# Mutations in a minibinder against a GldM C-terminal domain-containing protein

The binder covered an exposed β-strand and the neighbouring sheet surface of its target, a gliding motility-associated protein GldM C-terminal domain-containing protein from Bacteroidota. This surface offered backbone groups for hydrogen bonding and a mixture of polar and nonpolar side chains.

Target sequence: MFLSLVCAIQLFAQDKSKKPAAPAATVPKITVSIGSVRGGEISAESLSRIIDSAVTAKDANGNTYPIVRFRVLYKFKSTYQDQDTGEKKNSDDMRTTDFSNTSVMSQLWRQSIKDNIKPGDEMIIDNIIVKLKNGNKLMTPSMTFKVR

Starting binder sequence: DRPMLISFTKYPDGTINVKIVNAGPEELDLARRLAYELSEFLRGFRFDEPVRVEEKRFMEDGRPVLRIVLIPLN

In silico complex, binder last:
Amino acid sequence: MFLSLVCAIQLFAQDKSKKPAAPAATVPKITVSIGSVRGGEISAESLSRIIDSAVTAKDANGNTYPIVRFRVLYKFKSTYQDQDTGEKKNSDDMRTTDFSNTSVMSQLWRQSIKDNIKPGDEMIIDNIIVKLKNGNKLMTPSMTFKVR
Amino acid sequence: DRPMLISFTKYPDGTINVKIVNAGPEELDLARRLAYELSEFLRGFRFDEPVRVEEKRFMEDGRPVLRIVLIPLN
């Protein structure tokens, strides 16, 4: 199940044993972006702006592809008070959710990020699945943003 | 549909608390796999290190919650 999600070749429902020799379908090379940014180090202000944008998927010819789903992971550090010692300690936190049949994060998710974003935070958009022209699905590369 | 939300907290002693909100019955196996896989990433991968696992399911504000706590034994 998990391995099937990672192996895009298994998503082509093609009977390879007796099919006439159409060339193996070329899988287009698809790039993804959000707000025209593909990842890397980014200011809190810039990340807050771009998360309102749709995730877009394009091939080398500029054709766009609908987003079937994507996952967002948001990593951050928190401080809490140890109940036994009274000392303030740090934790490493992460939140994740999947978005289906949309290219835009939910408003609540976007607002939560905007309200809490700080340097050192990290946002990952992965498990991005697009629909090809033939109706098949393809997982694209992920995007990673590190807040400076 | 409300999306499934998974939250992870890694404490300094290596304990990881995972809170999964809005996992429907069809999503529970996926949610557990994600919880364990991402928790291993957060622990920095000590494959042989033993953990005690505690799971609870409950309702919170009308939403189903699955809580998984991974507690290092050493």
């Amino acid at each position: 199940m998990f391995l099937s999600l990672v192996c895009a070749i298994q998503l082509f429902a093609q009977d390879k044993s007796k099919k006439p020799a159409a060339p193996a379908a070329t899988v287009p090379k698809i790039t993804v972006s959000i707000g025209s940014v593909r990842g890397g180090e980014i200011s809190a202000e810039s990340l807050s702006r771009i998360i309102d944008s749709a995730v877009t998927a394009k091939d080398a010819n500029g054709n766009t592809y609908p987003i079937v789903r994507f996952r967002v992971l948001y990593k951050f550090k928190s401080t809490y008070q140890d109940q036994d010692t009274g000392e303030k300690k740090n934790s490493d936190d992460m939140r994740t959710t999947d978005f289906s049949n949309t290219s835009v994060m939910s408003q609540l998710w976007r607002q939560s990020i905007k309200d809490n974003i700080k340097p050192g935070d990290e946002m990952i958009i992965d498990n991005i699945i697009v629909k090809l022209k033939n109706g098949n699905k393809l997982m694209t590369p992920s995007m990673t943003f590190k807040v400076r | 549909d409300r999306p499934m939300l998974i939250s992870f907290t890694k404490y300094p002693d290596g304990t990881i608390n995972v809170k999964i909100v809005n996992a429907g019955p069809e999503e529970l196996d996926l949610a557990r796999r994600l919880a364990y896989e991402l928790s291993e990433f957060l622990r920095g991968f000590r494959f042989d290190e033993p953990v005690r696992v505690e799971e609870k399911r409950f309702m919170e504000d009308g939403r189903p919650v699955l809580r998984i706590v991974l507690i290092p034994l050493n």

The binder's first strand paired with the target strand, with Ile6, Phe8 and Lys10 making backbone hydrogen bonds to target Thr96, Met94 and Asp92, respectively. From the binder's helix, Leu38 and Leu42 rested against target Met94.

Each variant was made from the best design so far, called the incumbent, and compared with it. All structures and binding effects were computed, and confirming them would take experiments.

Variant 1. Glu37Asp was predicted to impair binding. Glu37, in the binder's helix, had no steady target contact, yet shortening it left the binder without a reliable placement. Aspartate generally suits helices less well than glutamate, but the contacts did not explain the result.

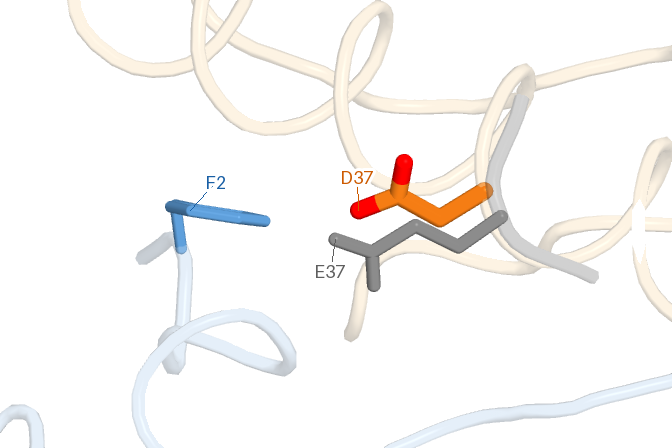
Glu37Asp is shown with target Phe2, with the old side chain in gray, the new one in orange and target residues in blue. The close-ups each come from a single predicted structure, whose polar contacts are dashed; the discussion ignores those that don't recur across predictions.

Variant 2. Glu37Leu gave a predicted loss. Again, the complex could not be modelled with confidence. Leucine is comfortable in helices, so helix preference alone could not account for both results at this position.

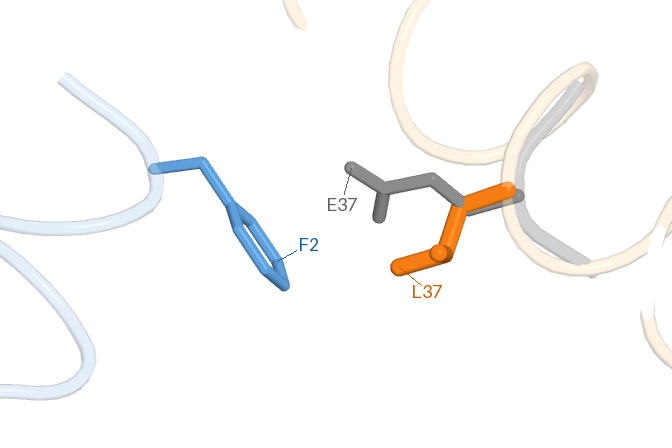
Glu37Leu is overlaid on the incumbent's pose, with target Phe2.

Variant 3. With Lys10His and Tyr11Val in the first strand, predicted binding was weaker. Lys10 had lain against target Asp92 and Tyr11 against target Tyr80, whereas the variant's placement was uncertain. Giving up a positive charge beside an acid or a contact between aromatic rings may have mattered.

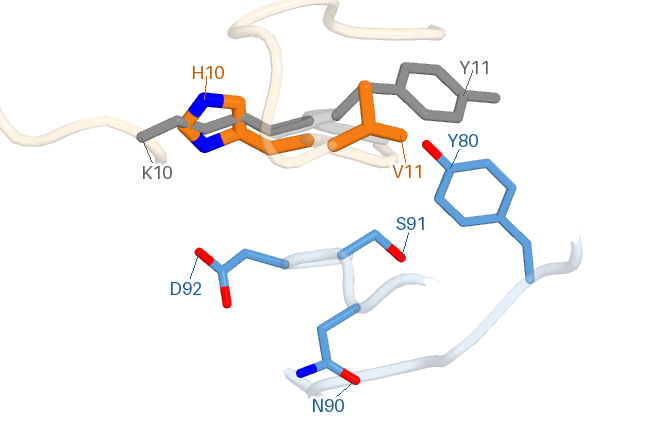
Lys10His and Tyr11Val appear with target Tyr80, Asn90, Ser91 and Asp92.

Variant 4. Ser7Thr and Val65Ile were together predicted to destabilize the complex. Ser7, in the first strand, had only grazed target Met94 and Arg95, while Val65, in the fourth, had no consistent target contact. No dependable binding arrangement emerged, and these sparse contacts offered no explanation.

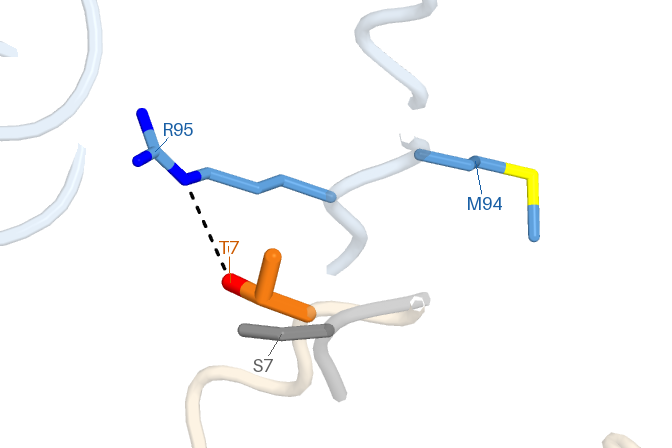
Ser7Thr is shown beside target Met94 and Arg95.

Variant 5. Leu5Glu in the first strand and Leu42Phe in the helix produced a large predicted gain. Glu5 kept leucine's contact with target Trp109, added a hydrogen bond to it and reached target Thr97. Where Leu42 had met only target Met94, Phe42 also touched Lys75, Asp92 and Asp93. The binder shifted, and its Leu38 loosened from target Met94. Both the new hydrogen bond and the broad ring could have helped, so neither mutation earned sole credit. Both were carried forward.

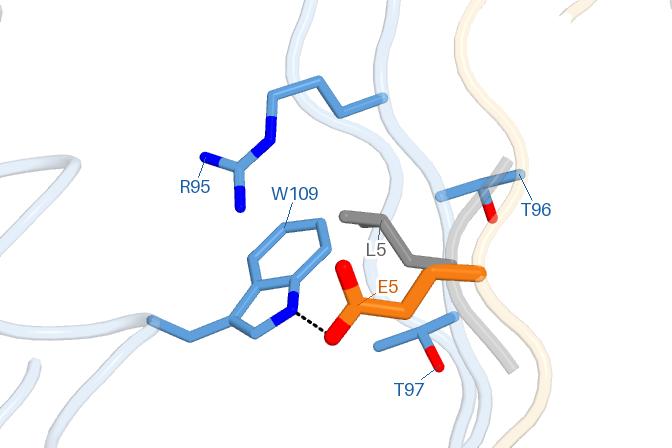
Leu5Glu is shown with target Arg95, Thr96, Thr97 and Trp109.

Variant 6. Phe42Tyr was predicted to impair binding. The ring left target Asp92 and Asp93, lying against Leu73, Met94 and Ile124, and the residue formed a backbone hydrogen bond with Lys75 and a hydrogen bond to Asp126. Binder Lys10 lost its packing against target Asp92. A new hydrogen bond need not be a net gain, and this hydroxyl may not have repaid the cost of leaving water.

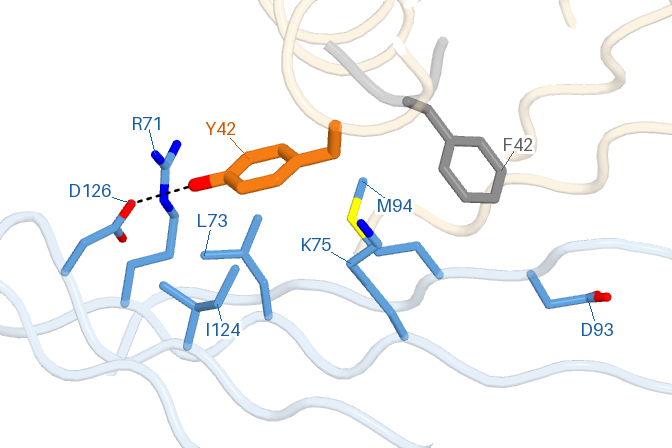
Phe42Tyr appears among target Leu73, Lys75, Met94, Ile124 and Asp126.

Variant 7. Phe8His caused a large predicted loss. Phe8, midway along the paired strand, had both hydrogen-bonded to the backbone of target Met94 and packed against that residue. With histidine, the binder could not be placed reliably. The smaller, more polar ring was probably a poor partner for methionine.

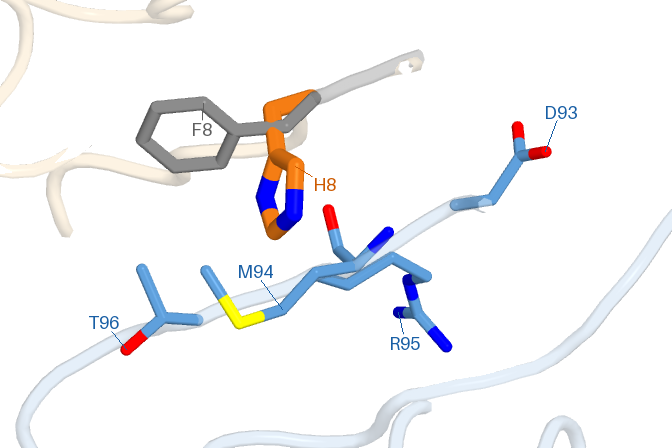
Phe8His is overlaid on the incumbent's pose, with target Asp93, Met94, Arg95 and Thr96.

Variant 8. Ile6Phe was predicted to improve binding. Like isoleucine, Phe6 paired with the backbone of target Thr96 and packed against that residue, while binder Glu5 lost both its hydrogen bond and its packing with target Trp109. The contacts gave no clear reason for the gain, although the ring may have covered the threonine more fully. Phe6 joined the incumbent.

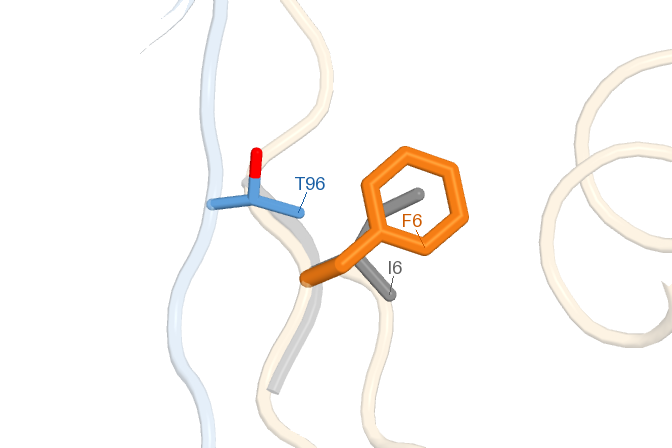
Ile6Phe is shown against target Thr96.

Variant 9. Predicted binding was much weaker with Thr9His and Phe42Asn. In the strand, His9 preserved threonine's hydrogen bond and packing with target Asp93. Asn42, however, only brushed target Met94, and binder Phe41 lost its own contact there. Binder Tyr11 gained a contact with target Ser91. Reduced nonpolar cover over the methionine was a plausible cause, though the two mutations were not separated.

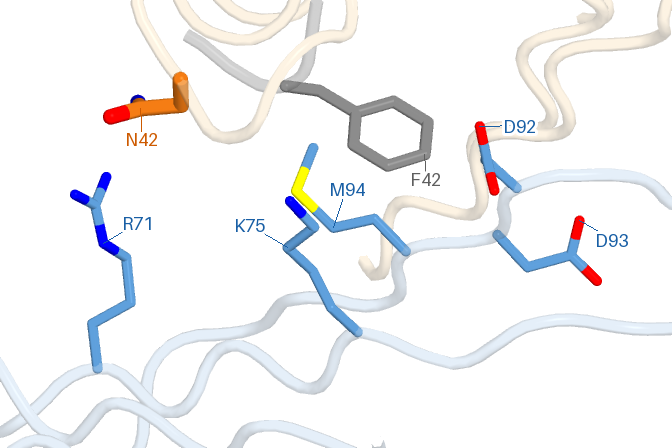
Phe42Asn appears with target Arg71, Lys75, Asp92, Asp93 and Met94.

Variant 10. Phe8Met and Pro12Phe were predicted to destabilize the complex. Met8 retained the backbone bond and packing with target Met94. In the loop after the strand, Phe12 exchanged proline's packing against target Tyr80 for a backbone hydrogen bond and touched target Lys89. Binder Phe41 lost its packing with target Met94, as did binder Phe42 with target Lys75, suggesting that one or both mutations disturbed the seating of the helix.

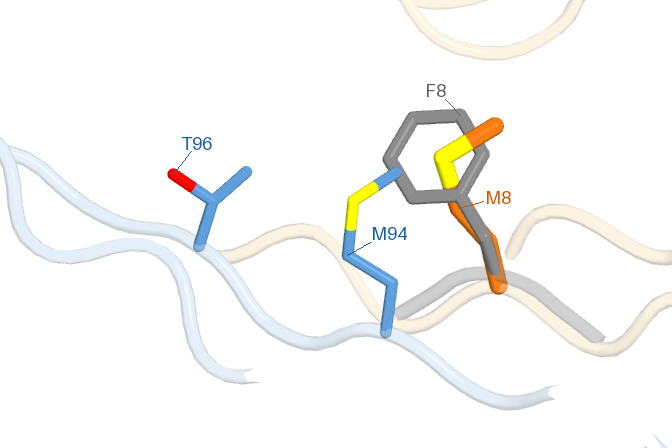
Phe8Met is shown with target Met94 and Thr96.

Variant 11. Tyr11Gln led to a predicted loss. Both side chains rested against target Tyr80, so the difference probably lay in the quality of that contact. A flexible amide offers a tyrosine less nonpolar surface than another aromatic ring does.

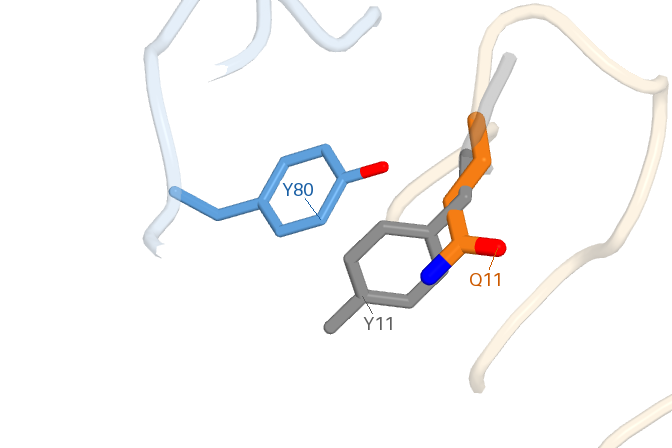
Tyr11Gln is shown beside target Tyr80.

Variant 12. Leu38Tyr weakened predicted binding. This helix leucine had only skimmed target Arg71, Leu73, Met94 and Thr96. Tyrosine hydrogen-bonded to Arg71 and packed against Thr96, but binder Phe41 lost its contact with target Met94. The bulkier residue may have gained its contacts at the expense of the helix's overall fit.

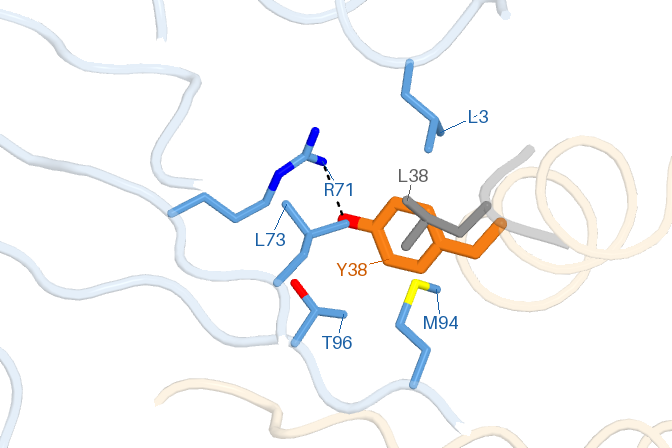
Leu38Tyr appears among target Leu3, Arg71, Leu73, Met94 and Thr96.

Variant 13. Glu5Tyr with Lys10Tyr was predicted to impair binding severely. Glu5 had touched target Thr97, and Lys10 had paired with and packed against target Asp92. With both charged strand residues replaced by large rings, no trustworthy arrangement was found. Crowding or lost charge attraction could have contributed, at either position.

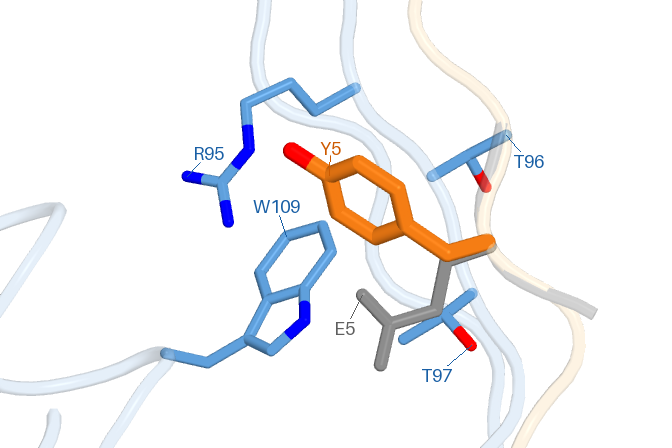
Glu5Tyr is overlaid on the incumbent's pose, with target Arg95, Thr96, Thr97 and Trp109.

Variant 14. Phe8Ala made predicted binding far weaker. Alanine kept the backbone hydrogen bond to target Met94 but no longer packed against it. Binder Leu38 moved against target Met94 and Thr96, while binder Lys10 and Phe42 lost packing with target Asp92 and Lys75, respectively. Together with Phe8His, this suggested that position 8 needed a large nonpolar side chain in addition to strand pairing.

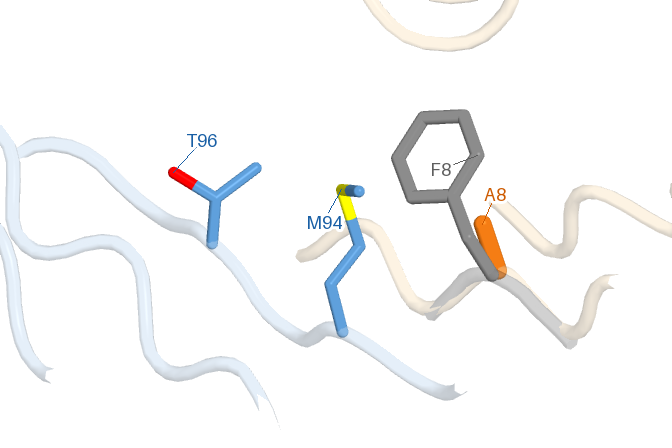
Phe8Ala is shown with target Met94 and Thr96.

Variant 15. Arg43Met was predicted to stabilize the complex. The helix arginine had made no lasting target contact, whereas methionine lay across target Asp92, Asp93 and Met94. Neighbouring Phe42 gained target Leu73 and Ile124 and traded its packing against Lys75 for a backbone hydrogen bond. Binder Lys10 and Phe41 lost packing with target Asp92 and Met94, respectively. A flexible, uncharged side chain apparently let the helix settle better onto the nonpolar patch, and Met43 was carried forward.

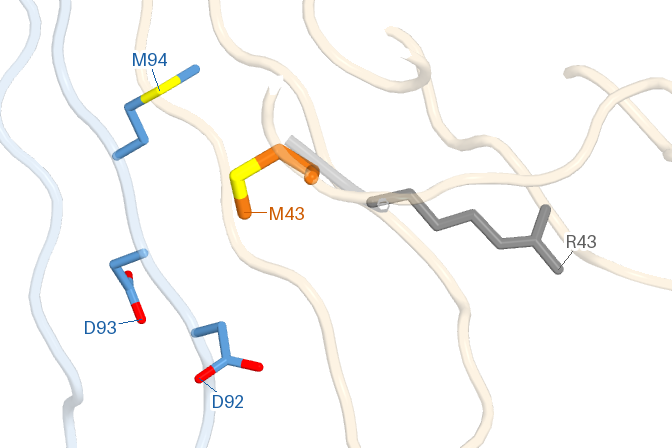
Arg43Met is shown with target Asp92, Asp93 and Met94.

Variant 16. Ser7Pro and Leu38Trp brought a large predicted loss. Ser7 had made only glancing contact with target Met94 and Arg95, as had Leu38 with the patch around Met94, and the variant's placement was unresolved. Proline lacks a backbone amide hydrogen and tends to disrupt strands, while tryptophan might have crowded the helix against the target. Either could have been responsible.

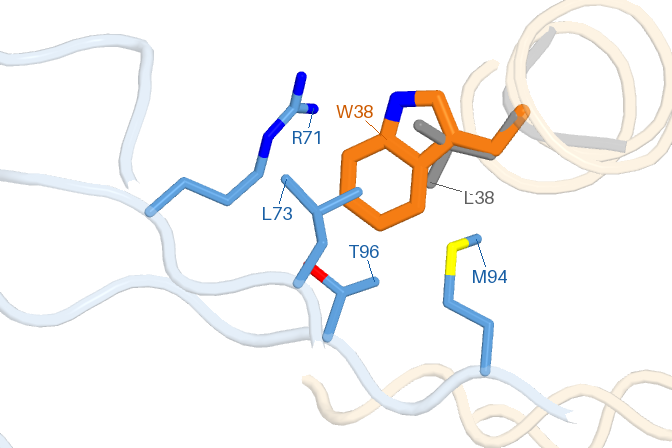
Leu38Trp is overlaid on the incumbent's pose, with target Arg71, Leu73, Met94 and Thr96.

Variant 17. Phe42His left predicted binding about the same. Histidine kept the contacts with target Leu73 and Met94 and the backbone hydrogen bond with Lys75, but not the contact with Ile124. A flat ring seemed to do much of the job here even when polar, unlike at binder position 8. The incumbent retained Phe42.

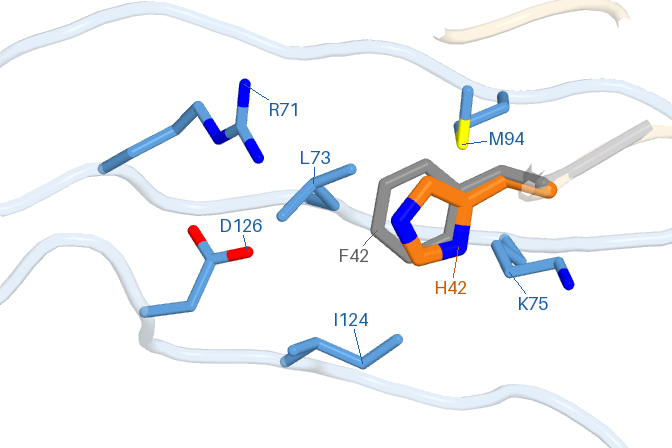
Phe42His appears among target Leu73, Lys75, Met94 and Ile124.

Variant 18. Tyr11Lys and Phe42Leu were predicted to destabilize the complex greatly. Lys11 still touched target Tyr80, but Leu42 held only target Met94, giving up Leu73, Ile124 and the bond with Lys75. Binder Met43 also lost target Asp92 and Asp93. The result was consistent with a preference for rings at both positions, although their shares of the loss were unknown.

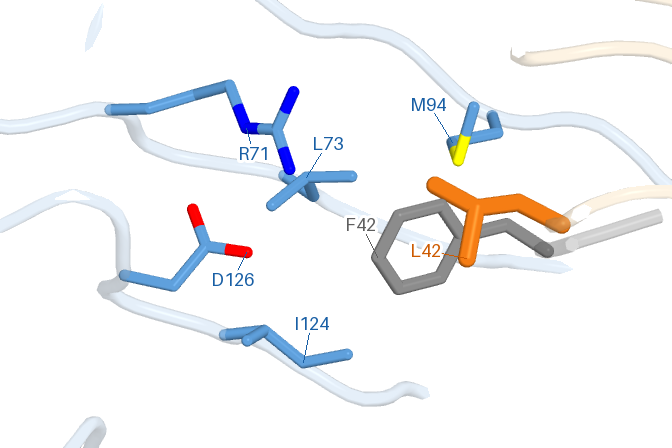
Phe42Leu appears with target Arg71, Leu73, Met94, Ile124 and Asp126.

The best design overall was variant 15, which carried Leu5Glu, Ile6Phe, Leu42Phe and Arg43Met. Its interface was modelled confidently, and its predicted binding was far stronger than that of the starting binder.

Final binder sequence: DRPMEFSFTKYPDGTINVKIVNAGPEELDLARRLAYELSEFFMGFRFDEPVRVEEKRFMEDGRPVLRIVLIPLN

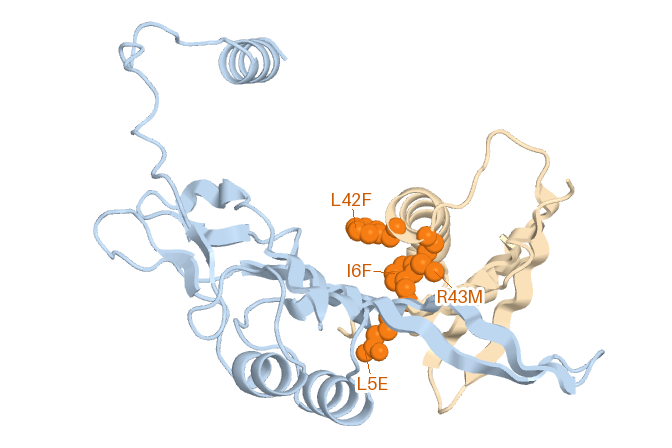
The whole final complex is shown with the target in pale blue, the binder in pale orange and side chains that differ from the start as orange spheres.

The predictions favored a binder strand paired with target Asp92, Met94 and Thr96, bearing phenylalanine at positions 6 and 8 and tyrosine at position 11 against target Tyr80. Binder Thr9 supplied a hydrogen bond to target Asp93 and Glu5 touched target Thr97, though neither position was tested alone. On the binder's helix, they favored phenylalanine or histidine at position 42, over target Leu73 and Met94, and methionine at position 43.

The predictions disfavored small or polar residues at binder position 8, large rings at position 38, and aspartate or leucine in place of Glu37. Tyrosine at position 42 also fared worse, though it was tried only before Met43 was present, and proline in the paired strand deserved caution on the evidence of one double mutation. Overall, they favored close nonpolar packing around target Met94, and extra hydrogen bonds did not reliably bring a predicted gain.